The target, DNA-directed RNA polymerase subunit Rpo5: MKIDIQQHDLVPKHEVISESEKELLQQNSDFDINDLPKIKINDPVVKELAKSHNISAGDVLKITRNSKTAGEFISYRIIIEG

The starting design, a 72-residue minibinder: SRAEEIAYTKALRDSDVQRFKDDIQALKNGGFAMFPFPGPPPASVKAFIRFLKADMKEDRREFNQIIADLKQ

Predicted structure:
């Protein structure tokens, strides 16, 4: 049985943001989004998302975590080949 | 198969731990600059790093328990 990453309790929600959202993120940020932390395209979460999304290096993931101590927070990753 | 499920769960654990480590490093490098909060942010960057480290340890423990259960 394949594990559904979207429903796995320990894996936070990962979303591929659109090019429009990526541009808005850059406009609203004091940093170059190309300096975001990286995630490899062969990461198991990225591979699972690729089954239902067209994913390429340079795409940005929005990660929503529910921390028991810090509450809900958002982090971003830029996808790289390796 | 059970062996494939164990291998996949280990890969998920390692991916999750690496995400925490990367967030912690980003906080050390630039503070909250790359971390939008929908509500009020934590009291300090140092406090947030402590929260992330604790969450990382708990997640690693939970993944390791799942893996141990799969091996039974």
């Amino acid at each position: 049985m394949k594990i559904d990453i979207q429903q796995h309790d320990l894996v936070p929600k990962h979303e591929v943001i659109s090019e429009s959202e990526k541009e808005l993120l850059q406009q609203n940020s004091d940093f170059d989004i190309n300096d975001l932390p990286k995630i490899k395209i062969n990461d198991p979460v990225v591979k699972e998302l690729a089954k239902s999304h067209n994913i390429s290096a340079g795409d940005v993931l929005k990660i929503t975590r529910n921390s028991k101590t810090a509450g809900e927070f958002i982090s971003y990753r830029i996808i790289i080949e390796g | 198969s059970r062996a494939e499920e164990i291998a996949y769960t280990k890969a998920l654990r390692d991916s999750d731990v690496q995400r925490f480590k990367d967030d912690i490093q980003a906080l050390k490098n630039g503070g909250f600059a790359m971390f939008p909060f929908p509500g009020p942010p934590p009291a300090s960057v140092k406090a947030f790093i402590r929260f992330l480290k604790a969450d990382m340890k708990e997640d690693r423990r939970e993944f390791n328990q799942i893996i141990a259960d799969l091996k039974q």

The site lay across the target's strands, which presented the basic Arg65 and Arg77 and the stretch from Phe73 to Tyr76, with neighbouring helices and loops at its edges. The binder met it with two helices and the loop between them. All structures and outcomes described here were computed, and none was measured in the laboratory. Each candidate carried substitutions in the incumbent, the best binder design up to that point.

The first candidate, F20E+L52Y, underperformed the starting design in silico. Binder Phe20 had rested against target Arg65, and Glu20 formed a salt bridge there instead. Binder Tyr52 kept leucine's contact with target Phe73 and also reached Arg65. The charge pair may have been a poor exchange for the ring, though either substitution could have been responsible.

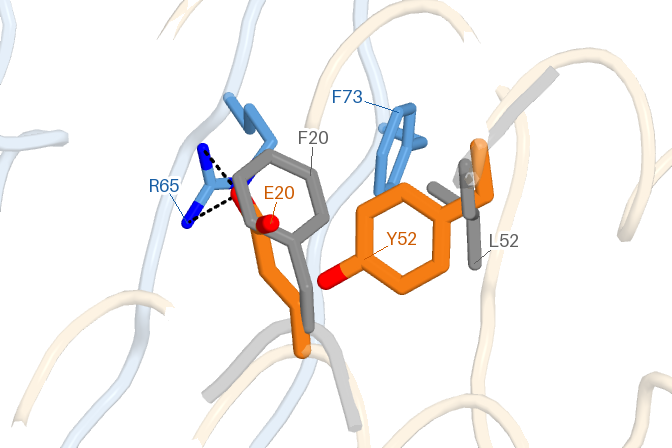
F20E+L52Y beside target Arg65 and Phe73, with old side chains in gray, new ones in orange and target residues in blue. The close-ups each come from a single predicted structure, whose polar contacts are dashed; the description keeps to bonds found in a majority of the models.

Y8F+S15Y was a poorer predicted binder than the incumbent. Binder Phe8 added target Met1 to the existing Ile3 contact. Tyr15, like the serine it replaced, hydrogen-bonded to target Asp43, but it leaned on Val45 rather than Pro44, and binder Leu12 also left Pro44. The bulky tyrosine perhaps disturbed the seating of the first helix.

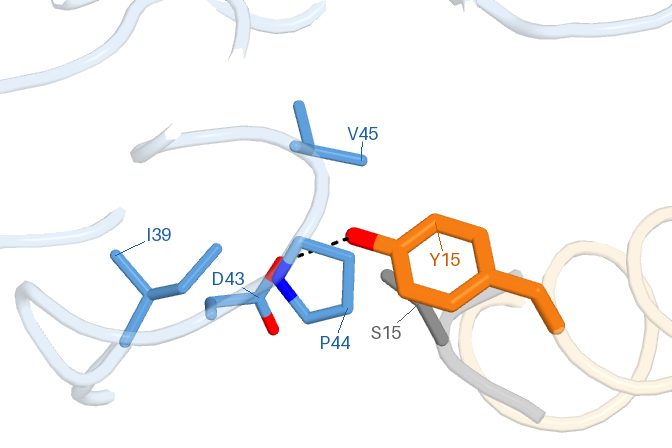
S15Y with target Asp43, Pro44 and Val45.

F20R was expected to reduce affinity greatly. Where binder Phe20 had covered target Arg65, the arginine could not be placed reliably. Removing the ring and bringing two positive charges together probably both hurt.

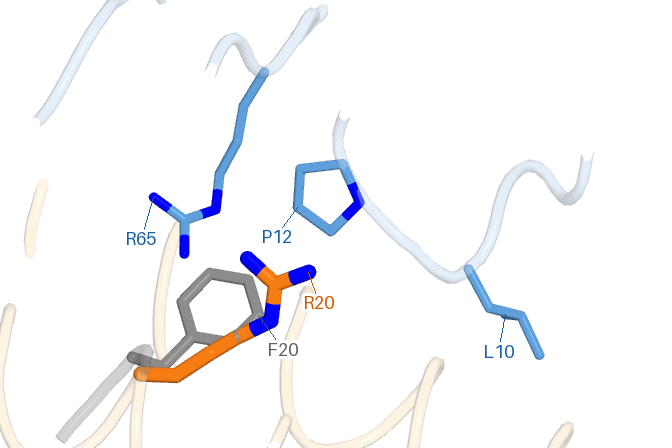
F20R with target Leu10, Pro12 and Arg65.

L52M was predicted to be tolerated, without displacing the incumbent. Methionine lay against target Phe73 just as leucine had, suggesting that either aliphatic side chain suited this spot.

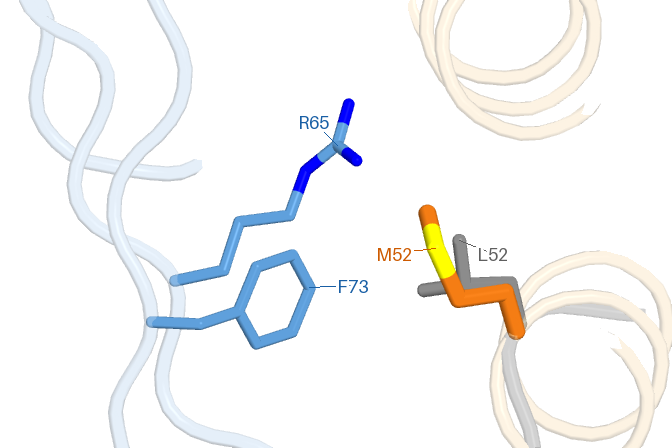
L52M with target Arg65 and Phe73.

R19E far outperformed the incumbent in silico and took its place. Binder Arg19 had held a positive charge close to target Arg65, whereas Glu19 formed a salt bridge with it. The glutamate also hydrogen-bonded to target His14 and touched Ile63, while the backbone hydrogen bond to Arg77 survived. Turning repulsion into attraction was the likeliest source of the gain.

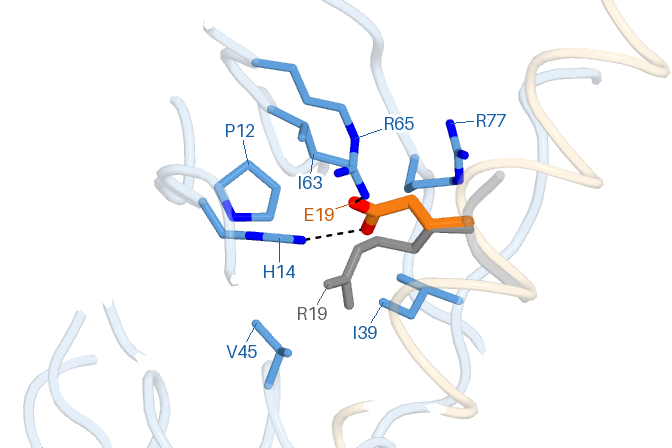
R19E with target His14, Ile63, Arg65 and Arg77.

G30F left predicted affinity about the same and was not kept. Gly30 in the binder's loop had no lasting target contact. Phe30 reached target Asp35, and binder Pro36 gained a backbone hydrogen bond with target Ile74, yet these additions brought no evident benefit.

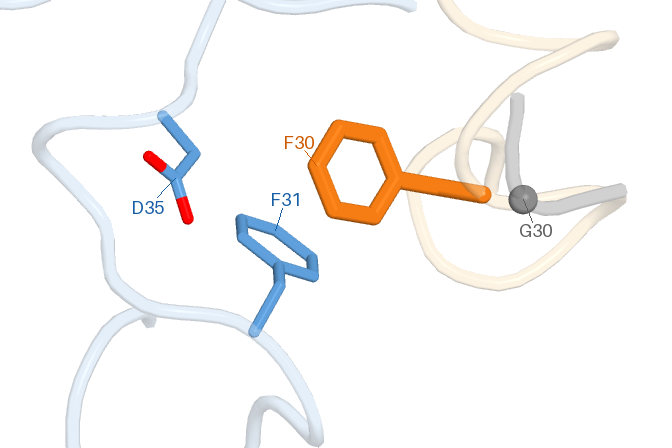
G30F with target Phe31 and Asp35.

E5D performed much like the incumbent in silico and was set aside. Binder Glu5 had no steady partner, and the shorter aspartate only grazed target Met1 and Lys2, consistent with a peripheral position.

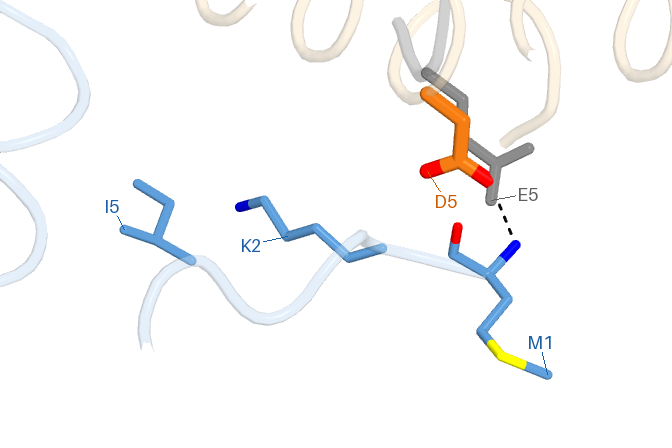
E5D with target Met1, Lys2 and Ile5.

D16H was predicted to be damaging. Binder Asp16 had formed a salt bridge with target Arg65, while histidine settled against target Pro12. Binder Asp59 also lost its bridge to Arg65, and a new one from binder Asp23 apparently did not compensate. This arginine seemed to favor an acid at position 16 as well as at 19.

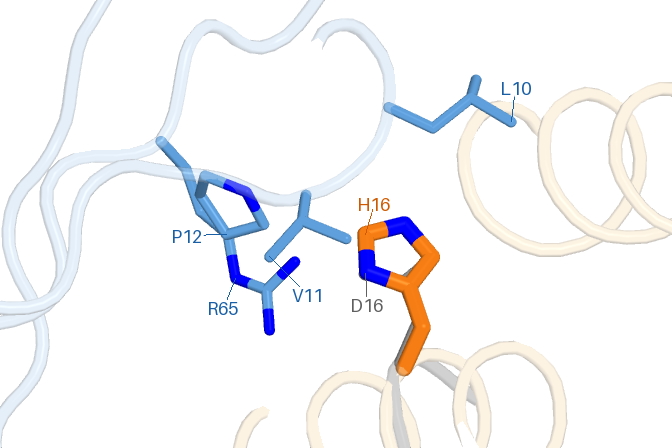
D16H with target Pro12 and Arg65.

F51A gave a better predicted binder and joined R19E in the incumbent. Alanine still touched target Thr69 and Ala70, while binder Asp55 gained contact with target Ser67 and a hydrogen bond to the Thr69 backbone. Removing the ring may have let the second helix sit closer to this target loop.

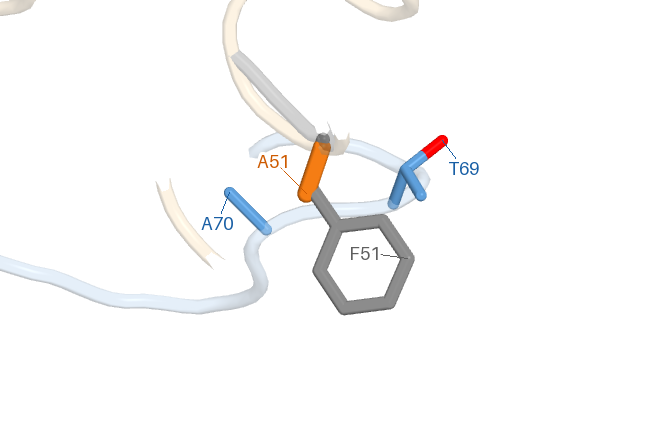
F51A with target Thr69 and Ala70.

G30F, tried on the new incumbent, underperformed in silico. The ring again met target Asp35, but this time binder Asp23 lost a hydrogen bond to target Ser75. That loss might explain why a previously neutral substitution carried a cost in this background.

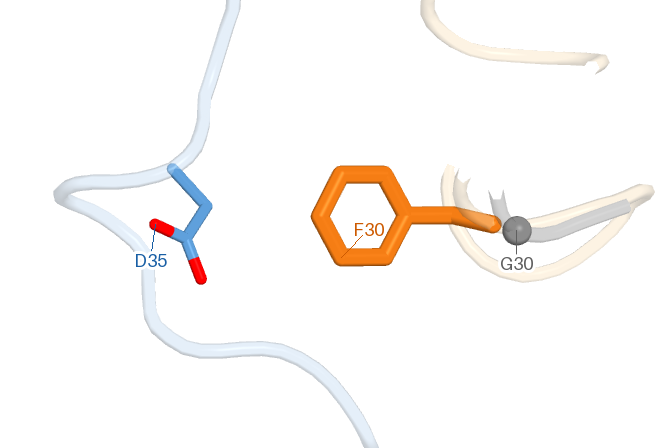
G30F with target Asp35.

F20Q was predicted to be severely damaging. Glutamine still lay against target Arg65, but binder Asp23 lost its hydrogen bond to target Ser75, and binder Asp55 its bonds to target Thr69. Since glutamine is neutral, repulsion could not be the whole story at position 20. A ring against arginine's flat guanidinium group may have helped to position both helices.

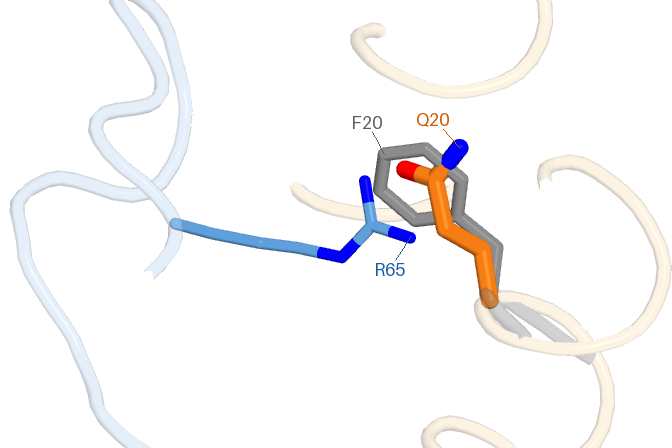
F20Q with target Arg65.

Y8F+P36K was expected to enhance affinity, and both substitutions were carried forward. Binder Tyr8 had rested on target Ile3, whereas Phe8 only brushed Ile3, Pro44 and Glu48. Binder Lys36 kept proline's contacts with target Ile74 and Tyr76 and added a backbone-to-backbone hydrogen bond with Ile74. Nearby, binder Phe35 gained target Phe73, and binder Pro38 gained Glu72 and Ile74. Unlike proline, lysine has a backbone NH and no constraining ring, which may have helped the loop pair with the strand, although neither substitution was tested alone.

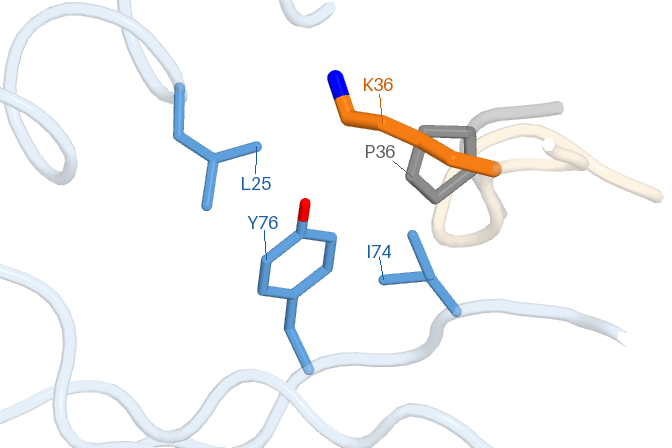
P36K with target Leu25, Ile74 and Tyr76.

With F8Y+F35S, the candidate was a far poorer predicted binder. The restored Tyr8 contacted target Ile5. Binder Phe35 had covered target Phe73 and Ser75, but serine merely skimmed Phe31, and binder Met34 came away from target Phe31 and Leu36. Loss of a hydrophobic anchor in the loop was the more plausible cause, though the pairing left this unproven.

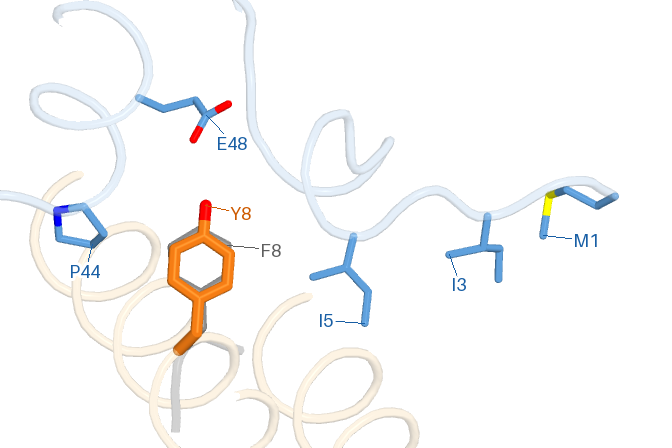
F8Y with target Ile3, Ile5, Pro44 and Glu48.

S15H+F35M was predicted to be tolerated, and the incumbent stood. Binder His15 kept the hydrogen bond to target Asp43 and added one to His14, but contact with Pro44 was lost at binder positions 12 and 15. Met35 preserved phenylalanine's contacts with target Phe73 and Ser75, suggesting that hydrophobic bulk mattered more there than aromaticity.

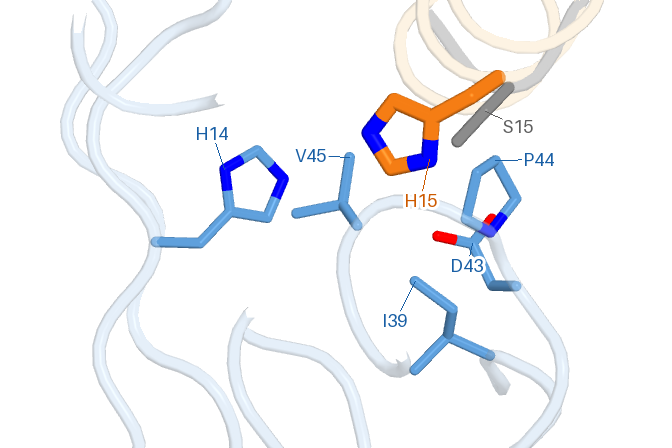
S15H with target His14, Asp43, Pro44 and Val45.

E4M made no clear difference to predicted affinity and was not adopted. Neither glutamate nor methionine engaged the target steadily from this position near the binder's amino terminus.

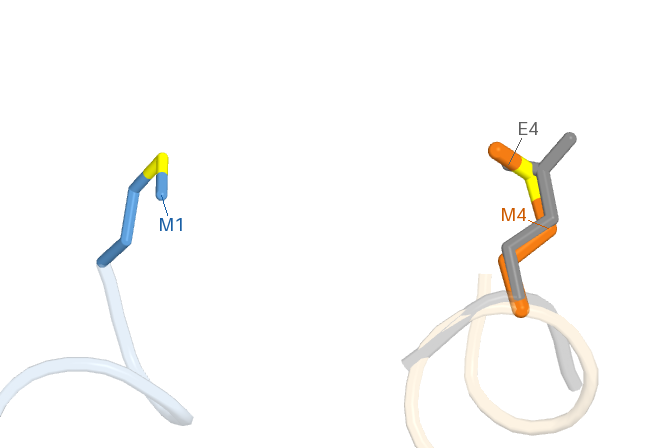
E4M with target Met1.

F20H+L70M roughly matched the incumbent in silico without replacing it. Binder His20 touched target Arg65 only lightly, and binder position 70 had no steady contact before or after. Along the second helix, some contacts with the target loop around Thr69 were exchanged for others. Histidine, unlike the other replacements for Phe20, retained a flat aromatic ring, which may be why it was accommodated.

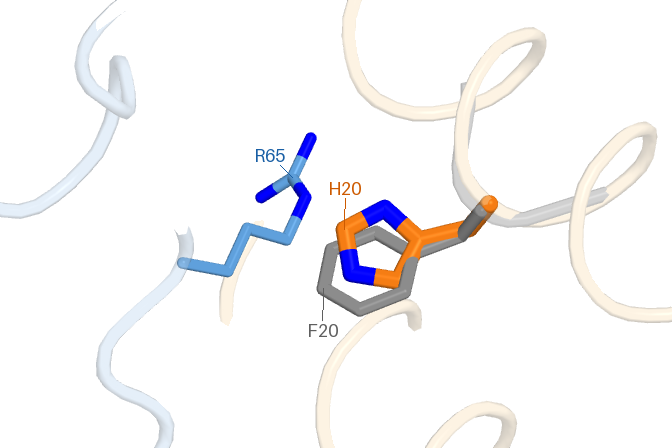
F20H with target Arg65.

F8W was expected to leave affinity essentially unchanged, so Phe8 stayed. Tryptophan made fuller contact than phenylalanine, lying against target Ile3, Ile5 and Pro44. The contacts did not explain why this brought no gain.

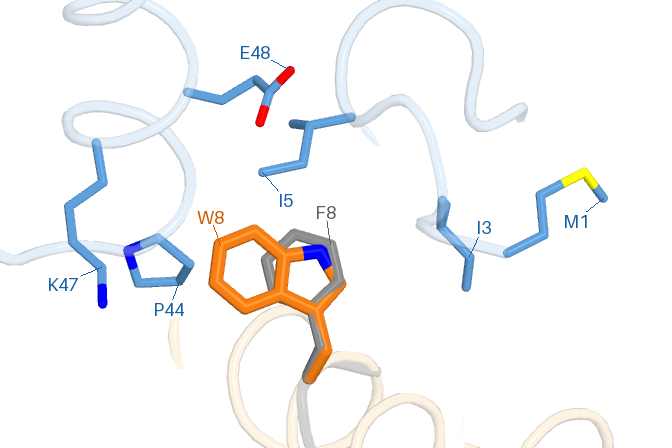
F8W with target Ile3, Ile5 and Pro44.

A33V was neutral in silico and was not retained. Valine firmed up alanine's glancing contact with target Phe31, while binder Leu52 lost touch with target Ala70, possibly an even trade.

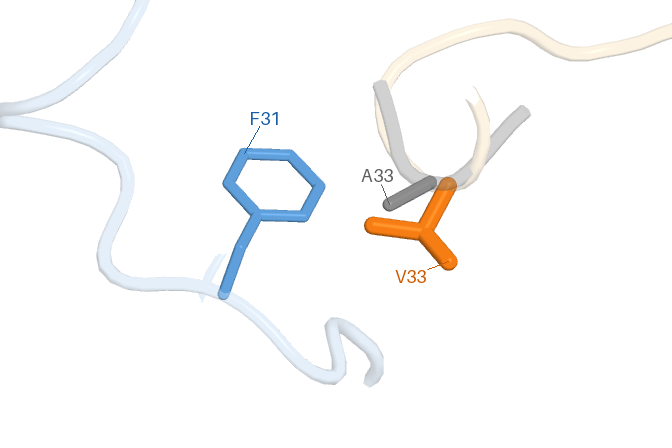
A33V with target Phe31.

The best design overall carried Y8F+R19E+P36K+F51A. It was a far better predicted binder than the starting design, and its interface was modelled with confidence.

Its sequence: SRAEEIAFTKALRDSDVQEFKDDIQALKNGGFAMFKFPGPPPASVKAFIRALKADMKEDRREFNQIIADLKQ

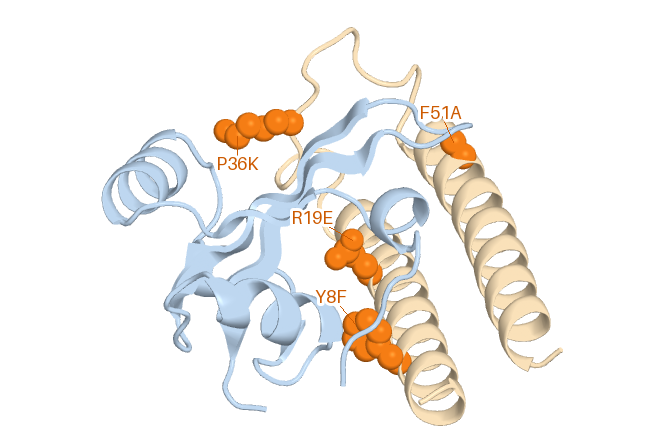
The whole final complex, with the target in pale blue, the binder in pale orange and the side chains of Y8F+R19E+P36K+F51A as orange spheres.

Taken together, the predictions favored a binder that surrounded target Arg65 with acids and a ring. Binder Asp16, Glu19 and Asp59 formed the salt bridges and Phe20 supplied the ring, while binder Asp23 paired with target Arg77. In the binder's loop, they favored a large hydrophobic side chain at position 35 over target Phe73 and Ser75 and, less certainly, a residue at 36 whose backbone could pair with target Ile74. On the second helix, they preferred a small side chain at 51, with binder Asp55 hydrogen-bonding to the target loop from Ser67 to Ala70. The choices to avoid were arginine at 19 or 20, a side chain without a ring at 20, loss of the acid at 16, phenylalanine at 30 and probably a small polar residue at 35. Extra bulk at binder positions 8 and 33, like the changes at 4 and 5, offered no predicted advantage.